# A nanobody against an Anaerofustis helix-turn-helix protein

A loop aspartate stands out among the histidines and hydrophobic side chains of this site on a DNA-binding helix-turn-helix protein from Anaerofustis stercorihominis. The starting nanobody meets it with CDR2, while CDR3 stretches from the target's helices to its C-terminal tail.

Target sequence, possibly one domain of the protein: MKIEEAFSIRIKYLLKEKGMTAEELSKKSDVSLNYINKLITGTAKNLHIQEMGQISIAFEMPLHEFLDDEVFHHLETKYTKK

Starting nanobody: QVQLVESGGGVVQPGRSLRLSCAASGSGFILIIMGWYRQAPGKQRELVASILASSGSTNYADSVKGRFTISRDNSKNTMYLQMNSLKPEDTAVYYCYAQVLARGSSGAAEVYKYWGQGTQVTVSS

This is the structural model for those sequences.
Amino acid sequence: MKIEEAFSIRIKYLLKEKGMTAEELSKKSDVSLNYINKLITGTAKNLHIQEMGQISIAFEMPLHEFLDDEVFHHLETKYTKK
Amino acid sequence: QVQLVESGGGVVQPGRSLRLSCAASGSGFILIIMGWYRQAPGKQRELVASILASSGSTNYADSVKGRFTISRDNSKNTMYLQMNSLKPEDTAVYYCYAQVLARGSSGAAEVYKYWGQGTQVTVSS
């Protein structure tokens, strides 16, 4: 699974769990609603760690806690060092 | 960039214990998962145990459950594998691995997996 796909799944789960709309997430994270919608639909590109951090904080958790979910356990890697 | 250094391998008799260590060093990354894989001669590399960097939640292969314990010392960026009740079938090269999130060349977030050099564990009857 790619990181963008995993991030989308995590966002959709948290929106439902917390009863939050995409518009509320946009306001709380200071990330544009257009980009939030692209994340949710899986069409976002160039997801940066800064936006990931802003979104995680809007859900009241630091990024490392946001990433601490089963969806992130088996991500595809772009580079393997061995 | 991340460097992983394993230690603690060796030759032991069945029923004895060993403790493996893996030290992670480097900067510019967020650690997601650390863990151990092993590879015996003529076999595919298999997961032994993993630990989530934040919660410390663990996962084990069925063949090692109840005998092996993975743990992490956050203050030292060091992961351990306590291997008890060792059996000849545990003989393998054990590899430390880490999965990290870091900024790629494009500036976007990317996932990387790093491997250590491996440490030999031999359980000889």
């Amino acid at each position: 699974m790619k990181i963008e796909e995993a991030f989308s799944i995590r966002i959709k789960y948290l929106l439902k769990e917390k009863g939050m709309t995409a518009e509320e997430l946009s306001k709380k994270s200071d990330v544009s609603l257009n980009y939030i919608n692209k994340l949710i639909t899986g069409t976002a590109k160039n997801l940066h760690i800064q936006e990931m951090g802003q979104i995680s904080i809007a859900f009241e958790m630091p990024l490392h806690e946001f990433l601490d979910d089963e969806v992130f356990h088996h991500l595809e890697t772009k580079y393997t060092k061995k | 960039q991340v460097q992983l250094v394993e230690s603690g391998g060796g030759v032991v008799q069945p029923g004895r214990s060993l403790r493996l260590s893996c030290a992670a060093s480097g900067s510019g990354f967020i650690l997601i998962i650390m863990g151990w894989y092993r590879q015996a001669p003529g076999k595919q590399r298999e997961l032994v145990a993993s630990i989530l960097a934040s919660s410390g939640s663990t996962n084990y292969a069925d063949s090692v459950k109840g005998r092996f314990t993975i743990s992490r010392d956050n203050s030292k960026n060091t992961m351990y594998l306590q291997m008890n009740s060792l059996k000849p079938e545990d003989t393998a090269v054990y590899y430390c691995y880490a999965q990290v999130l870091a900024r790629g060349s494009s500036g976007a977030a990317e996932v990387y997996k790093y491997w250590g050099q491996g440490t030999q564990v031999t359980v000889s009857s």

All structures and outcomes here are computed predictions, untested by experiment. Numbering runs sequentially along each chain, not by an antibody scheme. Each round alters the working design, the best so far, and is compared with it.

## The helical patch and the tail

Round 1 makes Ile30Ser + Arg103Pro in the binder. Ile30 in CDR1 rests against target Leu63, and Arg103 in CDR3 grazes target Ile49. The pair comes out behind in the prediction, with no reliable placement on the target. Lost hydrophobic contact or a proline-constrained loop could be responsible.

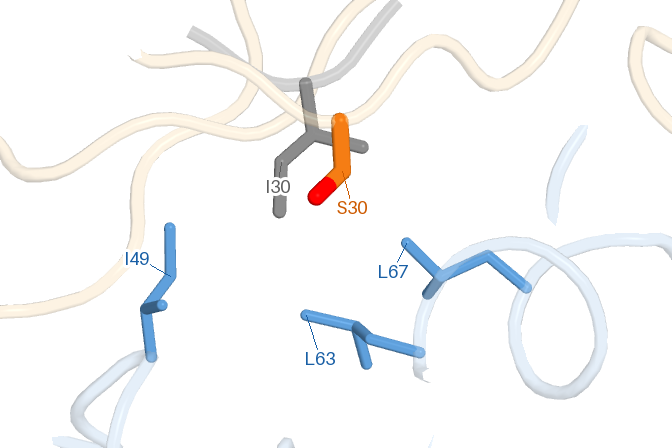
Ile30Ser near target Ile49, Leu63 and Leu67, with the old side chain gray, the new one orange and target residues blue. Each close-up shows one of several predicted models, with close polar atoms joined by dashes; some don't hold up in repeat predictions, and the text doesn't count them.

Round 2 tries Val111Lys in CDR3. The valine lies against target Ile3, Leu75 and Thr77 and shares a backbone hydrogen bond with Lys78. This variant is predicted to bind worse, and its position is uncertain. A charged lysine probably suits this largely nonpolar spot poorly.

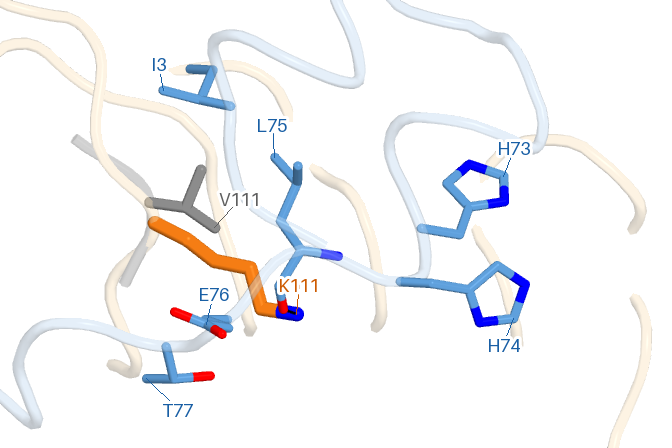
Val111Lys beside target Ile3, Leu75 and Thr77.

In round 3, Gln99Ala + Ala102Ser alters light CDR3 contacts: Gln99 brushes target Phe72, His73, Leu75 and Thr77, and Ala102 brushes Ile49. The prediction puts the variant behind. No dependable complex emerges, so contacts cannot explain why.

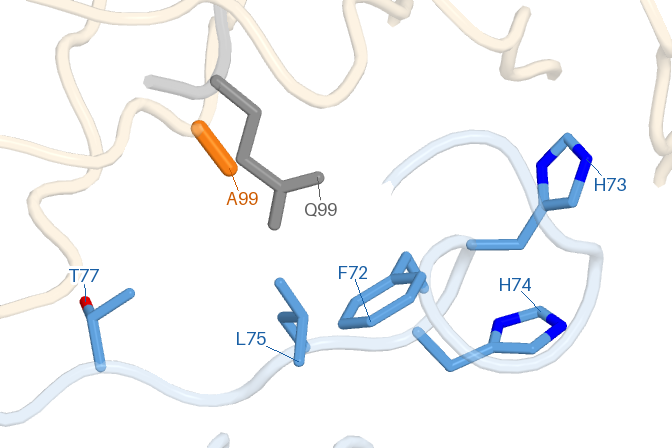
Gln99Ala facing target Phe72, His73, Leu75 and Thr77.

Round 4 combines Ser55Tyr + Lys113Ala. Ser55 in CDR2 hydrogen-bonds to target Asp68, the loop aspartate, and Lys113 in CDR3 leans on target Thr77. The pair comes out ahead in the prediction and becomes the working design. Tyr55 only skims Asp68, but Ala113 contacts target Thr77 and Thr80 and forms a backbone hydrogen bond with Tyr79. Removing a long, positive side chain may let the lysine-rich tail approach, though neither change is tested alone.

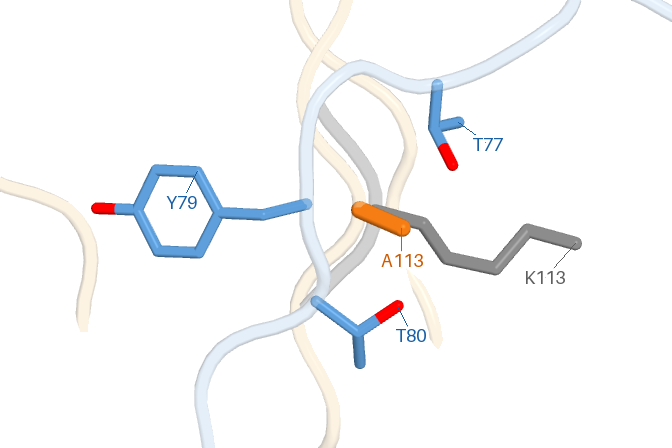
Lys113Ala alongside target Thr77, Tyr79 and Thr80.

Round 5 makes Tyr114Ser at a CDR3 position with no consistent target contact. Predicted binding is about level, and the change is not kept. Ser114 grazes target Thr80, binder Tyr112 and Ala113 gain contacts with that threonine, and binder Ser54 hydrogen-bonds to the backbone of target His64. The ring seems dispensable at this stage.

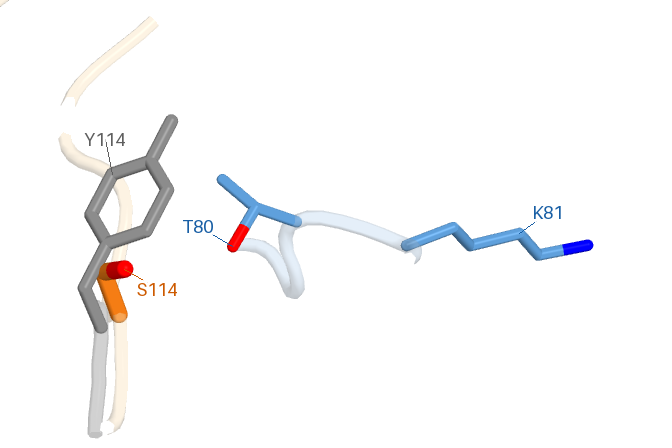
Tyr114Ser near target Thr80 and Lys81.

Round 6 tries Ala108Glu + Ala113Lys. Ala108 in CDR3 sits against target Asn46, while Ala113 holds the tail at Thr77, Tyr79 and Thr80. The variant is predicted to bind worse and cannot be placed with confidence. Restoring lysine may disturb the tail pairing, or glutamate may crowd Asn46.

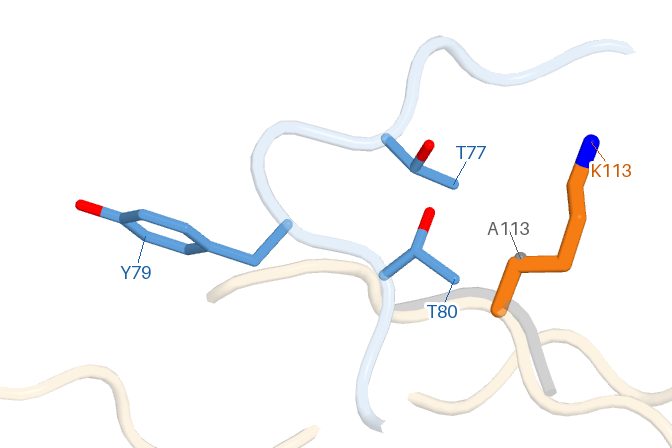
Ala113Lys alongside target Thr77, Tyr79 and Thr80.

## The target's loops and the span of CDR3

In round 7, Ile33Thr replaces a CDR1 residue that rests on target His73. The prediction is essentially unchanged, so Ile33 stays. Threonine only brushes target Phe72 and His73, but binder Ile32 now contacts target Leu75 and binder Gln99 hydrogen-bonds to that leucine's backbone. These gains may offset the lighter packing.

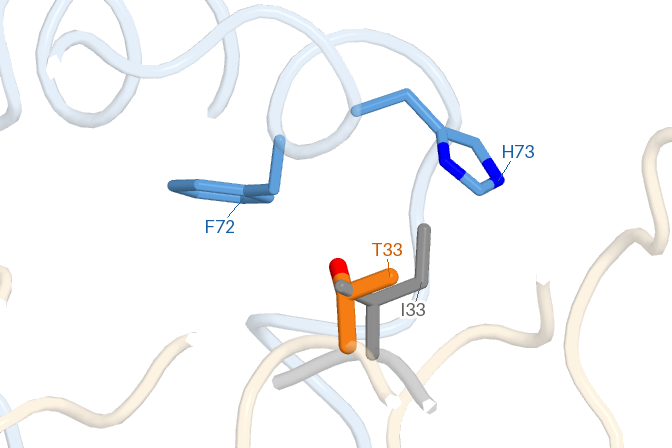
Ile33Thr beside target Phe72 and His73.

Round 8 pairs Ser57Tyr + Tyr112Glu. Ser57 in CDR2 lightly touches target Asp68, Glu70 and His73, and Tyr112 in CDR3 lies against target Lys78 and Tyr79. The pair comes out behind in the prediction. Tyr57 remains marginal and Glu112 hardly reaches Lys78, although binder Ser54 gains a hydrogen bond to the target's His64 backbone. An opposite charge near Lys78 may be a poor substitute for aromatic packing.

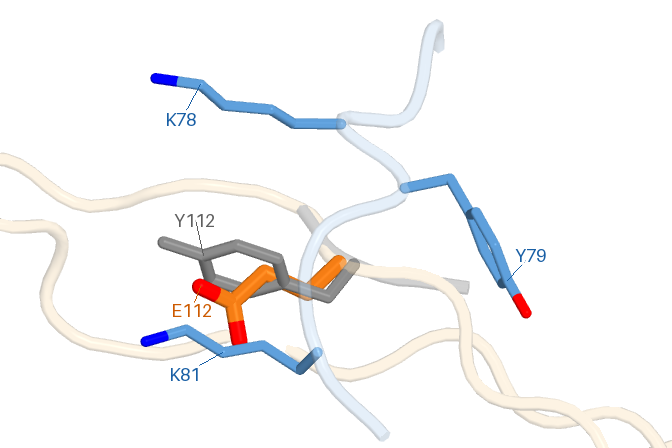
Tyr112Glu near target Lys78, Tyr79 and Lys81.

Round 9 makes Gly107Asn + Ala109Val, where the CDR3 backbone hydrogen-bonds to target His48 and Leu47, respectively. Predicted binding is worse, with no trustworthy arrangement of the two chains. Larger side chains may obstruct the close approach those bonds need.

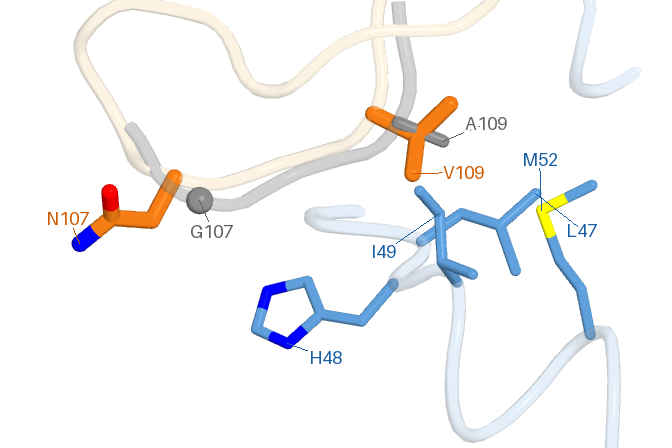
Gly107Asn + Ala109Val by target Leu47, His48, Ile49 and Met52.

Round 10 tries Ser50Asn + Leu101Pro. Ser50 in CDR2 has no lasting target contact, whereas Leu101 in CDR3 nestles among target Ile3, Ile49 and Met52. The variant comes out far behind in the prediction, and its binding mode is unresolved. Proline plausibly removes packing from this helical patch and distorts the loop, though Asn50 may contribute.

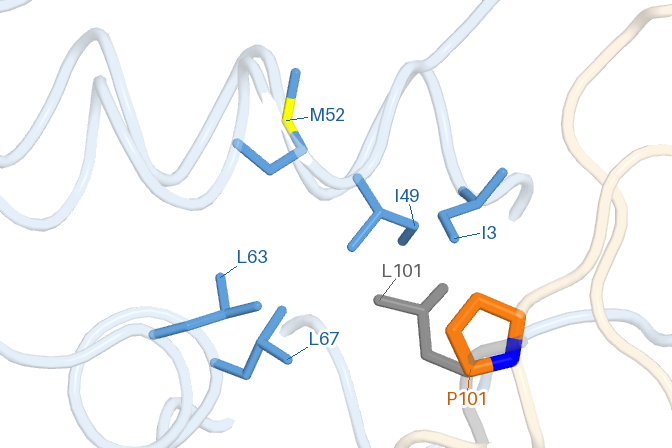
Leu101Pro among target Ile3, Ile49 and Met52.

## Asp68 and the flanking surfaces

Round 11 combines Leu52Thr + Gln99Met. Leu52 in CDR2 contacts target Asp68, Asp69 and His73, and Gln99 now rests on target Thr77. The pair is predicted to bind far better and is carried forward. Thr52 hydrogen-bonds to Asp68 while still touching His73, and Met99 spreads across target His73, Leu75 and Thr77. Binder Ser54 also gains contacts with target His64, Glu65 and Asp68. A small hydroxyl-bearing residue probably suits the carboxylate, and a flexible nonpolar one the surface around Leu75, but their shares cannot be separated.

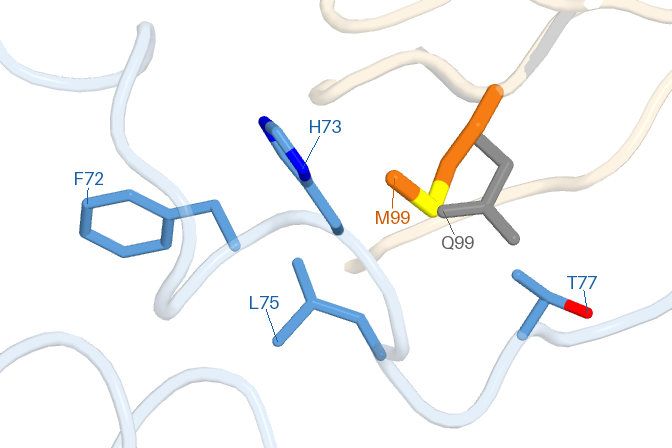
Gln99Met facing target Phe72, His73, Leu75 and Thr77.

In round 12, Tyr112Asn replaces the ring lying against target Lys78. The prediction puts this single change far behind and yields no credible complex. Together with round 8, this suggests that a broad aromatic surface along the lysine does something shorter polar side chains cannot.

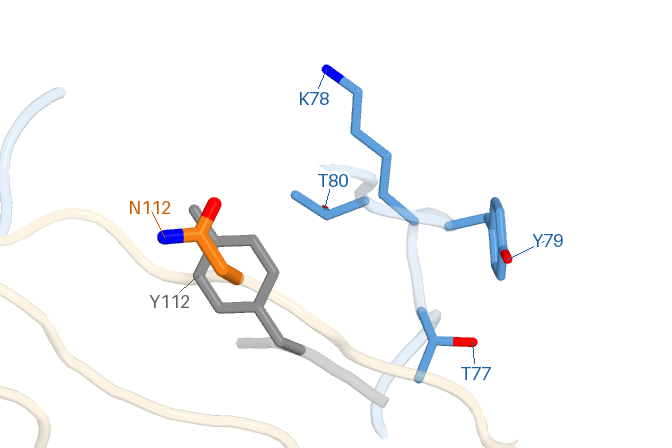
Tyr112Asn beside target Thr77, Lys78, Tyr79 and Thr80.

Round 13 makes Ile30Thr + Tyr114Gln. Ile30 contacts target Leu63 and His64, and Tyr114 by now rests on target Thr80. Predicted binding is far worse. Thr30 merely grazes target Leu67, and Gln114 target Lys81. Binder Ile32 and Ile33 gain packing on target Phe72, while Ser54 and Tyr55 lose theirs on target Glu65. The binder may shift at the expense of CDR2.

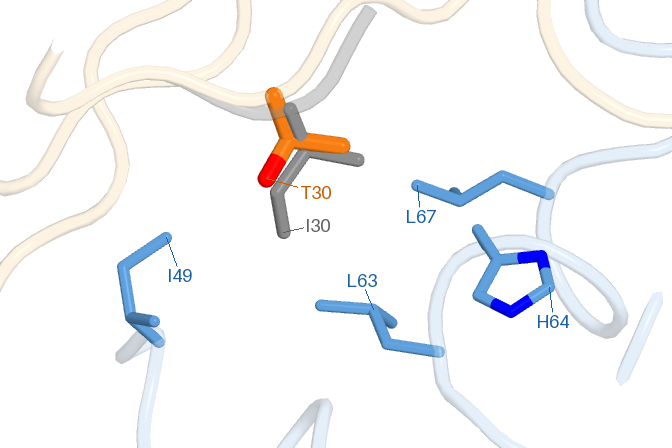
Ile30Thr near target Leu63, His64 and Leu67.

Round 14 tries Tyr55Arg + Leu101Met. Tyr55 now touches and hydrogen-bonds to target Glu65 and Asp68, while Leu101 sits among target Ile3, Ile49 and Met52. The pair comes out behind in the prediction. Arg55 holds Asp68 but loses Glu65, and Met101 trades Ile3 for target Leu63 and Leu67. Binder Met99 also slips off target His73. Shape may matter more here than simply matching charge or hydrophobicity.

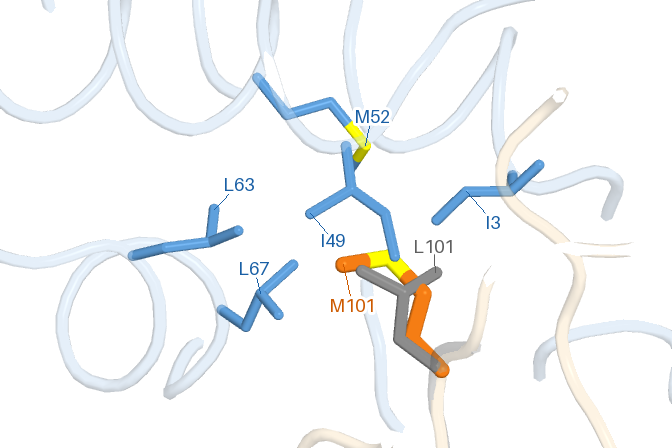
Leu101Met among target Ile3, Ile49, Met52, Leu63 and Leu67.

Round 15 pairs Leu101Phe + Glu110Ala. Leu101 occupies the same helical patch, and Glu110 in CDR3 forms a salt bridge with target Lys78. The variant is predicted to bind far worse. Phe101 keeps target Ile49 and Met52 but exchanges Ile3 for Leu47, Ala110 makes no stable contact, and CDR2 contacts move toward target His73. The bulkier ring, the missing salt bridge or both could explain the drop.

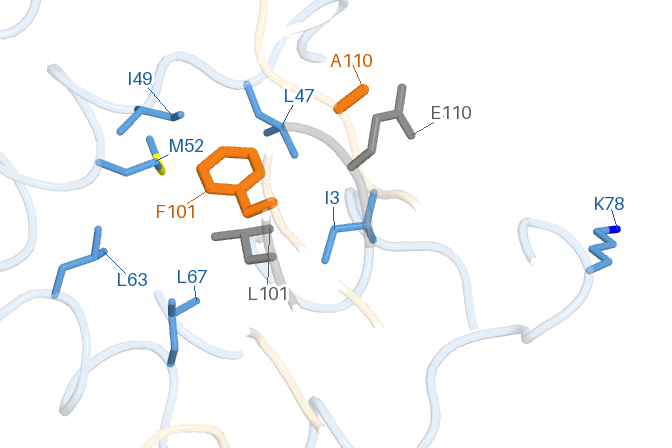
Leu101Phe + Glu110Ala with target Ile3, Leu47, Ile49, Met52 and Lys78.

## CDR2 and the stretch from Pro62 to Asp68

Round 16 makes Ser54Tyr in CDR2. The serine hydrogen-bonds to target His64, touches Glu65 and Asp68, and bonds to Asp68 through its backbone. The change comes out ahead in the prediction and joins the working design. Tyr54 gives up the His64 hydrogen bonds but lies across target Pro62, His64, Glu65 and Asp68, keeping the backbone bond. Broader packing apparently outweighs the lost polar contacts.

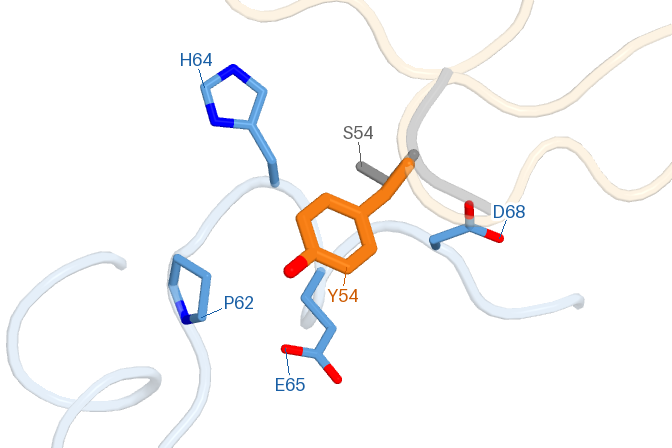
Ser54Tyr by target Pro62, His64, Glu65 and Asp68.

Round 17 tries Ile30Leu + Thr52Leu. Ile30 rests on target Leu63 and His64, and Thr52 hydrogen-bonds to target Asp68. The prediction places the pair far behind. Leu30 keeps the same partners, while Leu52 touches Asp68 and His73 without the hydrogen bond. Losing the hydroxyl is the likelier cause, though altered branching at position 30 may also count.

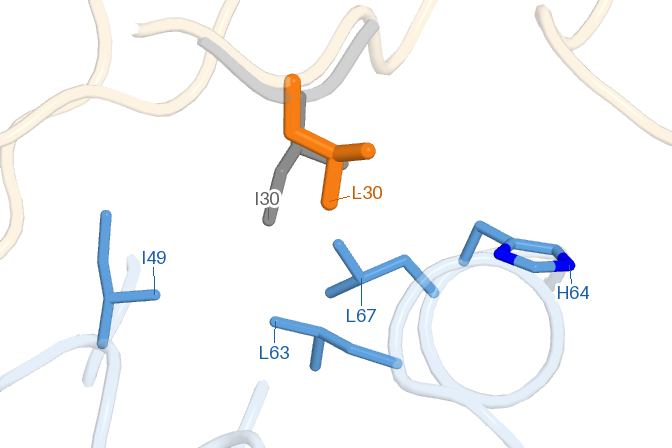
Ile30Leu near target Leu63, His64 and Leu67.

In round 18, Thr52His + Ala108Arg replaces the threonine bonded to target Asp68 and the alanine against target Asn46. Predicted binding is far worse, and the binder finds no convincing position. Either larger side chain may be difficult to accommodate.

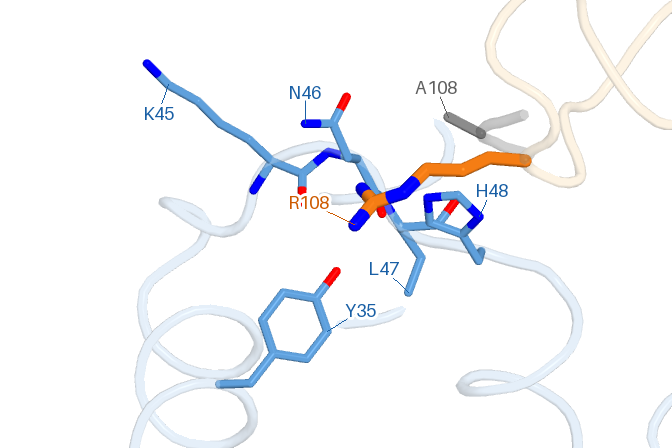
Ala108Arg near target Lys45, Asn46 and Leu47, with the variant laid onto the earlier design's pose.

Round 19 makes Tyr55Asn, where the tyrosine contacts and hydrogen-bonds to target Glu65 and Asp68. It comes out far behind in the prediction. Asn55 bonds to Asp68 but no longer reaches Glu65, and binder Thr52 loses its packing on Asp68. As with arginine in round 14, holding the aspartate alone seems a poor replacement for spanning both acids.

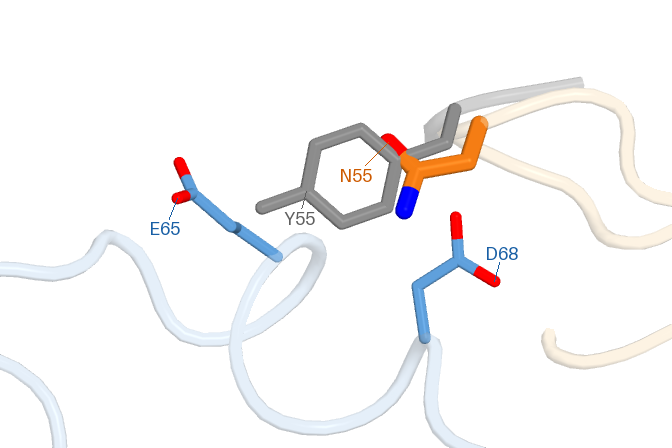
Tyr55Asn beside target Glu65 and Asp68.

## The whole interface

The best design overall is the one from round 16. It carries Leu52Thr + Ser54Tyr + Ser55Tyr + Gln99Met + Lys113Ala and is predicted to bind far better than the start, with a confidently modelled interface.

Final nanobody: QVQLVESGGGVVQPGRSLRLSCAASGSGFILIIMGWYRQAPGKQRELVASITAYYGSTNYADSVKGRFTISRDNSKNTMYLQMNSLKPEDTAVYYCYAMVLARGSSGAAEVYAYWGQGTQVTVSS

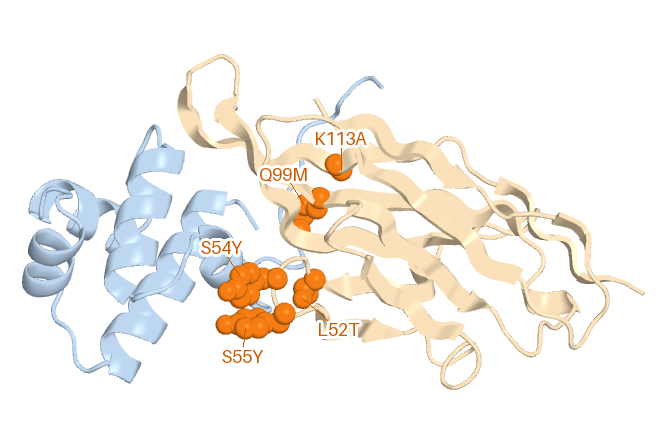
The whole final complex, with the target pale blue, the binder pale orange and side chains that differ from the start as orange spheres.

Around target Asp68, the predictions favor a small hydrogen-bond donor at binder position 52 and tyrosines at 54 and 55, covering target Pro62, His64 and Glu65 as well. Single changes support both tyrosines, whereas the evidence for Thr52 comes from pairs.

On the nonpolar surfaces, they favor binder Ile30 against target Leu63, Leu101 among Ile3, Ile49 and Met52, Val111 against Ile3 and Leu75, and flexible Met99 across His73, Leu75 and Thr77. Target Lys78 appears best served by an aromatic ring at binder position 112, and perhaps by the salt bridge from Glu110. Small residues are preferred at binder positions 107 to 109 and 113, where the chains run close together.

The predictions argue most directly against lysine at 111 and asparagine at 55 or 112. Paired changes also caution against proline in CDR3, replacing Ile30 or Leu101 even with similar residues, and adding bulk at 52 or 108.